Biochemist: The target is a DUF3263 domain-containing protein from Rhodococcus: MMNDSIIEDARILEYARRWLPYGGGNSGDLLVEFGMTPACYVARLGKILDGLAARHLEPHVRTQLREFVTNHAHRAR

The starting nanobody is: EVQLVESGGGLVQPGGSLRLSCAASGFTITDYIMAWYRQAPGKGRELVAGIVSGDLAFYADSVKGRFTISRDNAKNTLYLQMNSLRPEDTAVYYCAAFLLPGRPGGRNEKYWGQGTLVTVSS

The two are predicted to dock like this:
């Protein structure tokens, strides 16, 4: 099987970018689409923002997503 | 029924250019992350470039500034413009499709083409 963690990162990032204006995603979506809890999702998104899949993001979008991650890290438990 | 067909590979001198095409049928490329991978002899398959909805693209460091991924949604076709080619770009190039979240179909649905050979040699 081809190792494709960058593609999964891009899928997660596209979801996050789409739902950011609506307060982020929901736990049902995260479980069904990615097999993740909200806490795992927020932690993973933080790592993705430093990686290859996020390199093309406009600076203001990247900043908004980092703020989302920071604001939700303690609440996503 | 689902097909990804690559074309445009060939032999080119260092510093040259090639444009790869990937015609998709059986699905609509805008429902997928479309990507180019390559596999050099004796190596694993590696990501070269990807393109997401809204025409956002990302690239491996080794090709950034030299390669451009694009797509023509009306033709359901993905492209890779390869400029300033180097011998280390020699590989079989594969087109791939990975279903976006929230789309109908299998959640881990992915498709691969059969590849097109690019040889960069003096």
């Amino acid at each position: 099987m081809m190792n494709d963690s960058i593609i999964e990162d891009a899928r997660i990032l596209e979801y996050a970018r789409r739902w950011l204006p609506y307060g982020g995603g929901n736990s049902g979506d995260l479980l069904v689409e990615f097999g993740m809890t909200p806490a795992c999702y927020v932690a993973r998104l933080g790592k993705i923002l430093d990686g290859l899949a996020a390199r093309h993001l406009e600076p203001h979008v990247r900043t908004q997503l980092r703020e989302f991650v920071t604001n939700h890290a303690h609440r996503a438990r | 029924e689902v097909q990804l067909v690559e074309s445009g590979g060939g032999l080119v001198q260092p510093g040259g250019s090639l444009r790869l095409s990937c015609a998709a049928s059986g699905f609509t490329i805008t429902d997928y992350i479309m990507a180019w991978y390559r596999q050099a002899p004796g190596k694993g398959r590696e990501l070269v470039a990807g393109i997401v909805s809204g025409d956002l693209a990302f690239y491996a460091d080794s090709v950034k500034g030299r390669f451009t991924i694009s797509r023509d949604n009306a033709k359901n076709t993905l492209y890779l413009q390869m400029n300033s080619l180097r011998p280390e770009d020699t590989a079989v190039y594969y087109c791939a499709a990975f279903l976006l979240p929230g789309r109908p179909g299998g959640r881990n649905e992915k498709y691969w083409g059969q590849g097109t050979l690019v040889t960069v040699s003096s």

Structural biologist: Every structure and every effect on binding here is a computed prediction, not a measurement.

Biochemist: Numbering each chain sequentially, what does F58Y/P101V, in the nanobody's CDR2 and CDR3, do?

Structural biologist: It ranks far worse than the starting sequence. Binder Phe58 originally lies against target Ile6 and Ala10, while binder Pro101 nestles among target Arg11, Tyr15, Glu33 and Phe34. The mutant cannot be placed reliably on the target, so its contacts are unknown. The added hydroxyl, the lost proline ring or both could be responsible.

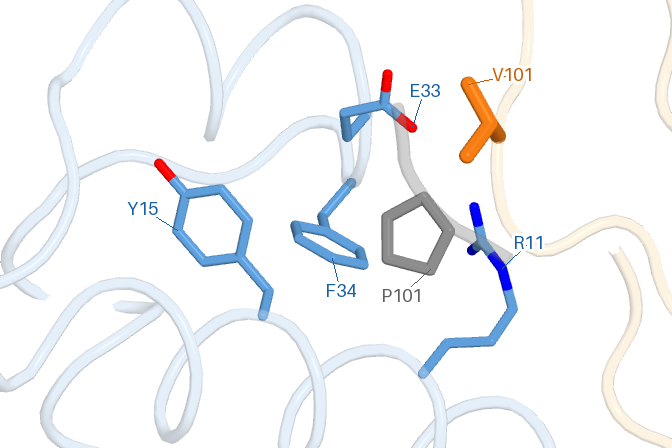
P101V laid onto the earlier pose near target Arg11, Tyr15, Glu33 and Phe34, with the old side chain gray, the new one orange and target residues blue. The close-ups each come from a single predicted structure, whose polar contacts are dashed; the discussion ignores those that don't recur across predictions.

Biochemist: What about I33Y, in CDR1?

Structural biologist: That is computed to be strongly unfavorable. Binder Ile33 rests on a target helix at Ile7, Ala10 and Arg11, and with tyrosine no dependable arrangement of the complex emerges. The space probably cannot take a large aromatic ring.

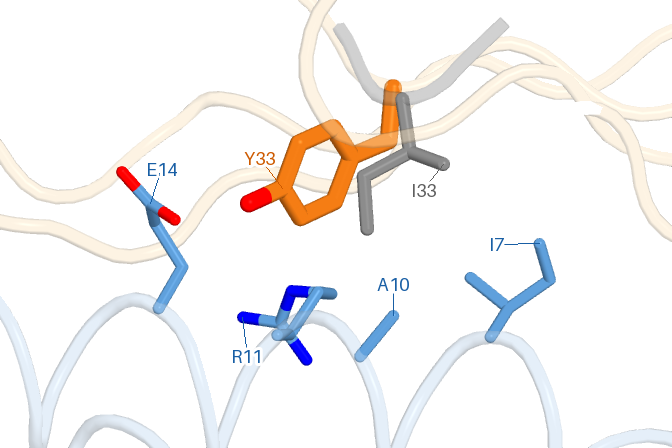
I33Y with target Ile7, Ala10, Arg11 and Glu14.

Biochemist: And V52K, in CDR2?

Structural biologist: It ranks far worse. Binder Val52 only grazes target Glu14. Lysine could in principle pair with that acid, but the prediction settles on no trustworthy complex. A long, charged side chain may be hard to accommodate here.

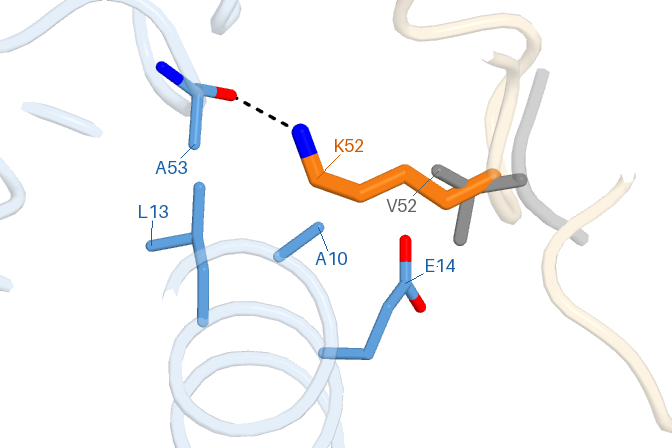
V52K with target Ala10, Leu13, Glu14 and Ala53.

Biochemist: How does A57I/G106P, in CDR2 and CDR3, fare?

Structural biologist: It ranks better and becomes the parent sequence, on which further mutants are built. Binder residue 57 just brushes target His56 before and after, and binder residue 106 has no consistent contact either way. Nearby, binder Leu56 shifts from target His56 to Leu13. Proline and branched isoleucine both restrict the backbone, so they may shape the loops, but neither can be credited separately.

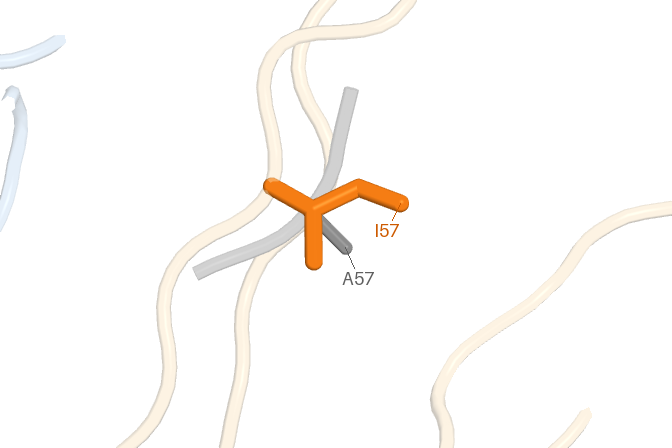
A57I, with no target residue near enough to draw.

Biochemist: What happens with V52I?

Structural biologist: The substitution is computed to be unfavorable. In the new parent sequence, binder Val52 sits against target Glu14. Isoleucine also reaches target Ala10, but binder Phe58 loses that same alanine, and binder Arg45 loses target Met2. The extra methyl group may crowd out a neighbor.

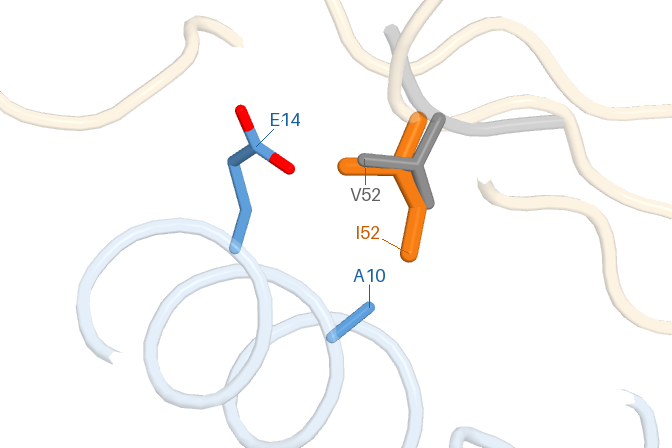
V52I with target Ala10 and Glu14.

Biochemist: What does P101D do?

Structural biologist: It ranks worse. Where proline meets target Arg11, Tyr15, Glu33 and Phe34, aspartate only skims Glu33. Among other losses, binder Ser53 gives up its hydrogen bond to target Glu14. A carboxylate seems poorly suited to a partly aromatic patch that already holds an acid.

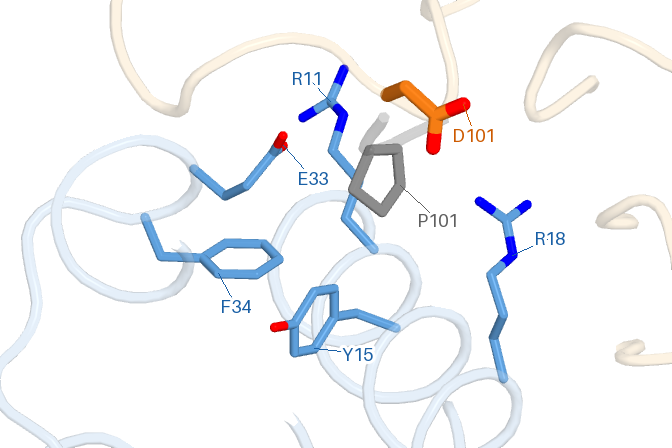
P101D with target Arg11, Tyr15, Arg18, Glu33 and Phe34.

Biochemist: And S53H/G54Y, both in CDR2?

Structural biologist: That ranks about the same, so the parent sequence stays. Binder Ser53 has a hydrogen bond to target Glu14 and a backbone-mediated one to Arg17, whereas histidine hardly reaches either. Binder residue 54 finds no lasting partner as glycine or tyrosine. Those bonds may be dispensable, or offset by a new contact between binder Phe58 and target Ile7.

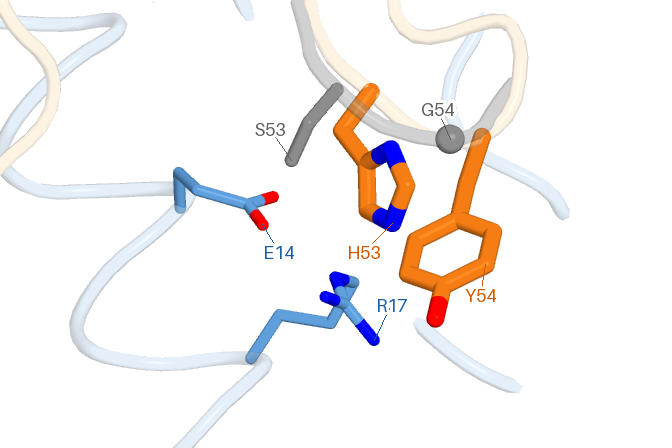
S53H/G54Y with target Glu14 and Arg17.

Biochemist: How about L99F/P101Y, in CDR3?

Structural biologist: The pair is computed to be unfavorable. Binder residue 99 keeps its backbone hydrogen bond to target Arg11, but binder Tyr101 trades proline's packing for glancing contact with target Arg18 and Glu33. Binder Arg107 also leaves target Glu33. Losing the proline looks the likelier cause, though the two substitutions are not separated.

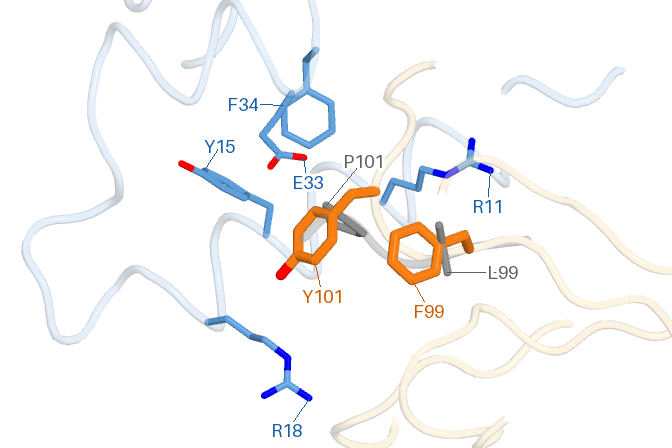
L99F/P101Y with target Arg11, Tyr15, Arg18, Glu33 and Phe34.

Biochemist: What comes of L99R/L100I, in the same loop?

Structural biologist: This mutant ranks worse. Binder Arg99 retains the backbone bond to target Arg11 and adds a salt bridge to target Glu33, while binder Ile100 meets target Glu14 as leucine does. However, Glu33 loses its backbone hydrogen bond with binder Gly102 and its contact with binder Arg107. The new charge pair may displace more useful interactions.

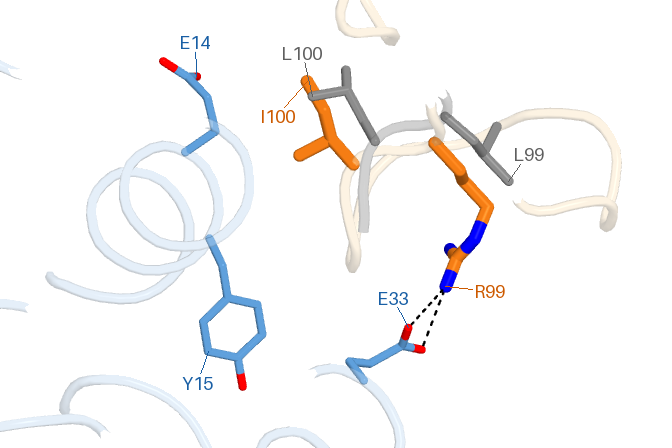
L99R/L100I with target Glu14, Tyr15 and Glu33.

Biochemist: And I33V/F58L?

Structural biologist: It ranks far worse. Binder Val33 loses target Ala10 and scarcely reaches Ile7 and Arg11. Binder Leu58 keeps target Ala53 but loses Ile6 and Ala10, which phenylalanine covers. Shrinking both side chains probably leaves this hydrophobic helix face underpacked, though each one's share is unclear.

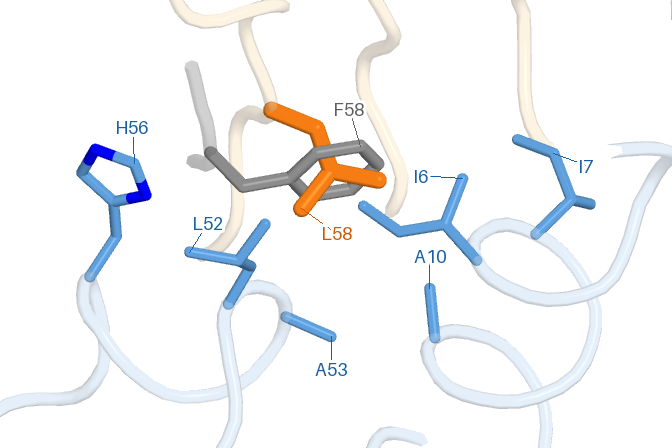
F58L with target Ile6, Ile7, Ala10, Leu52, Ala53 and His56.

Biochemist: What does the CDR3 charge reversal R103D give?

Structural biologist: It is computed to be unfavorable. Binder Arg103 lies near target Arg18, so an acid might seem a natural partner, yet aspartate makes no persistent target contact. Meanwhile binder Leu56 loses target Leu57, and binder Arg107 loses target Glu33. Removing an apparent repulsion need not help if the surrounding packing suffers.

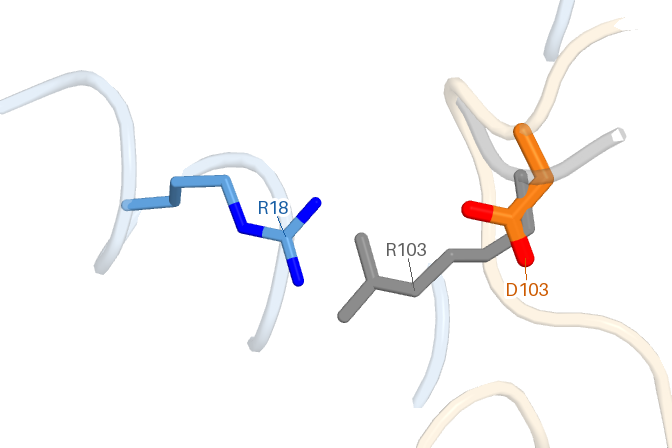
R103D with target Arg18.

Biochemist: How does F98M/R103I, also in CDR3, compare with the parent sequence?

Structural biologist: It ranks far worse. In the parent sequence, binder Phe98 leans on target Ile7 and binder Arg103 is near target Arg18. The mutant has no credible docked position. Losing the aromatic ring may undermine the hydrophobic patch, but losing the arginine could contribute too.

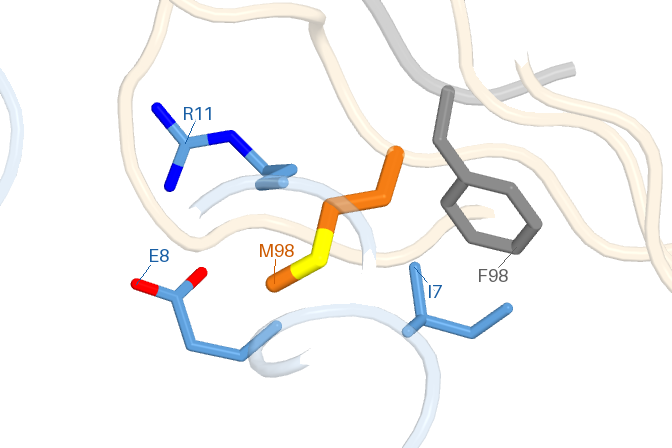
F98M with target Ile7, Glu8 and Arg11.

Biochemist: What about P101M/R103Y?

Structural biologist: That combination ranks worse. Binder Met101 keeps target Arg11 and Phe34 and has a backbone hydrogen bond to Arg18, but lacks proline's contacts with target Tyr15 and Glu33. Binder Tyr103 lies against target Arg18 in place of a like charge. This apparently fails to make up for the poorer fit at 101, although neither substitution is tested alone.

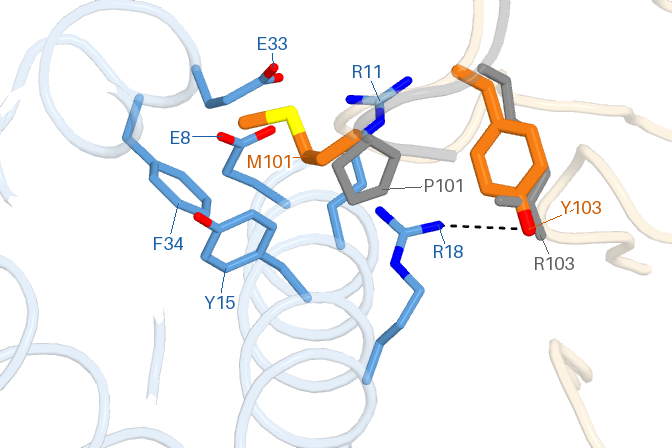
P101M/R103Y with target Glu8, Arg11, Tyr15, Arg18, Glu33 and Phe34.

Biochemist: And L56I, in CDR2?

Structural biologist: It is computed to be favorable and joins the parent sequence. Leucine contacts target Leu13 and Leu57, whereas isoleucine contacts target Leu13 and Glu14. Binder Asp55 now reaches target Glu58, while binder Ser53 loses its hydrogen bond to target Glu14 and binder Arg45 leaves target Met2. Branching nearer the backbone may seat the loop better against the helix.

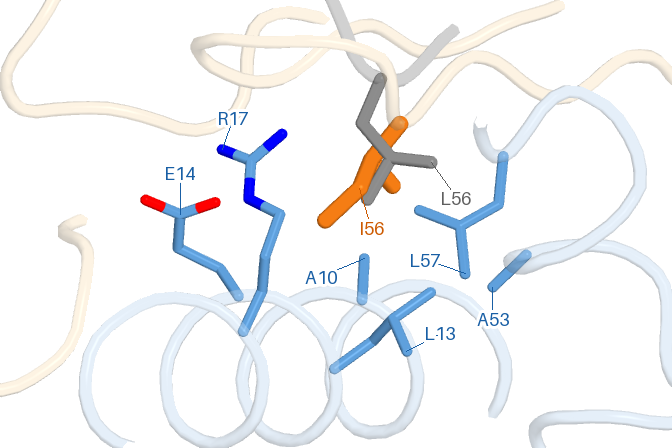
L56I with target Ala10, Leu13, Glu14, Arg17, Ala53 and Leu57.

Biochemist: What happens with I33L?

Structural biologist: It ranks better and is carried forward. Leucine keeps only target Ile7, giving up Ala10 and Arg11, so its own contacts do not explain the gain. Elsewhere, binder Leu47 moves from target Ile6 to Met2 and Ile7, binder Asp55 gains a salt bridge with target Arg17, and binder Tyr59 leaves target His56. The benefit may come from the wider interface settling differently.

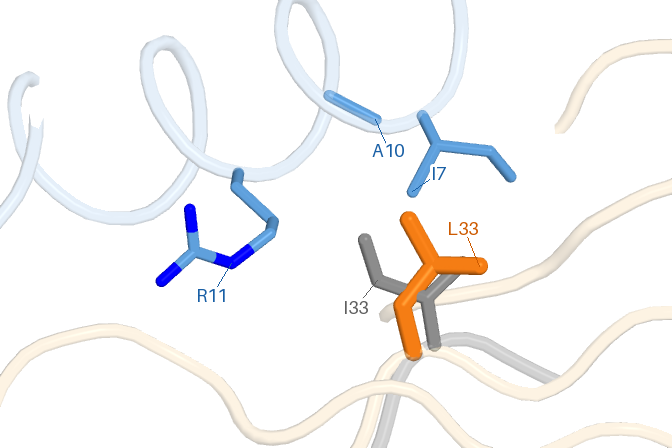
I33L with target Ile7, Ala10 and Arg11.

Biochemist: How does G102Y, in CDR3, fare?

Structural biologist: It is computed to be unfavorable. Tyrosine contacts target Tyr15 and Asp29 and hydrogen-bonds to the latter, but glycine's backbone bond to target Glu33 disappears. So does the backbone bond between binder Pro101 and target Arg18. Glycine may permit a loop shape that matters more than the added contacts.

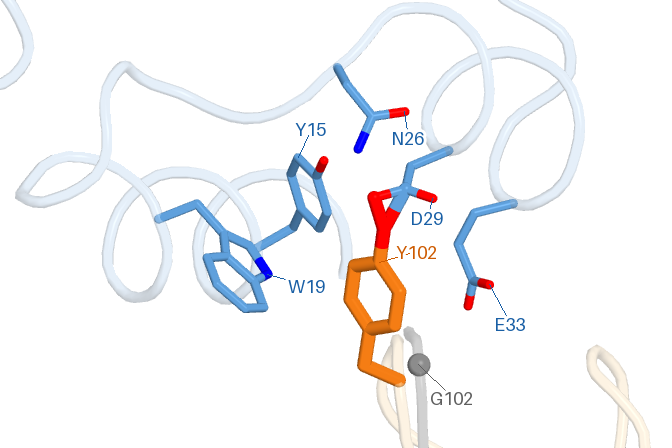
G102Y with target Tyr15, Trp19, Asn26, Asp29 and Glu33.

Biochemist: Which design is best overall?

Structural biologist: The one carrying I33L/L56I/A57I/G106P, which ranks far better than the start and has a confidently predicted interface: EVQLVESGGGLVQPGGSLRLSCAASGFTITDYLMAWYRQAPGKGRELVAGIVSGDIIFYADSVKGRFTISRDNAKNTLYLQMNSLRPEDTAVYYCAAFLLPGRPGPRNEKYWGQGTLVTVSS

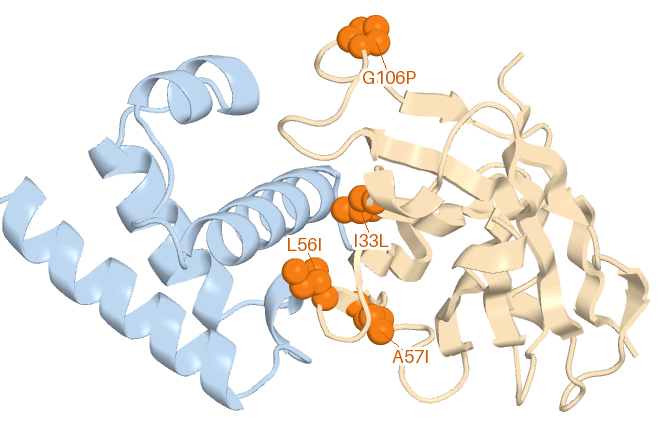
The whole final complex, with the target pale blue, the binder pale orange and the side chains of I33L/L56I/A57I/G106P as orange spheres.

Biochemist: So what does this target want from a binder?

Structural biologist: The predictions favor well-fitted hydrophobic cover for target Met2, Ile6, Ile7 and Ala10, supplied by binder Leu33, Phe58, Phe98 and framework Leu47. Further along that helix, around target Leu13 and Glu14, they favor valine at binder position 52 and isoleucine at 56, with binder Asp55 pairing with target Arg17. Binder Ile57 and Pro106 are favored as a pair, perhaps for loop shape.

In CDR3, they favor keeping binder Pro101 against target Arg11, Tyr15, Glu33 and Phe34, flanked by the backbone hydrogen bonds of binder Leu99 and Gly102. They also favor binder Arg103, which in the final model forms a salt bridge with target Glu14 despite the nearby target Arg18.

On the binder, the predictions argue against tyrosine at 33 or 102, larger residues at 52, shrinking 33 and 58 together, and replacing Pro101. Modest changes in nonpolar shape fare better here than new charges or bulky rings.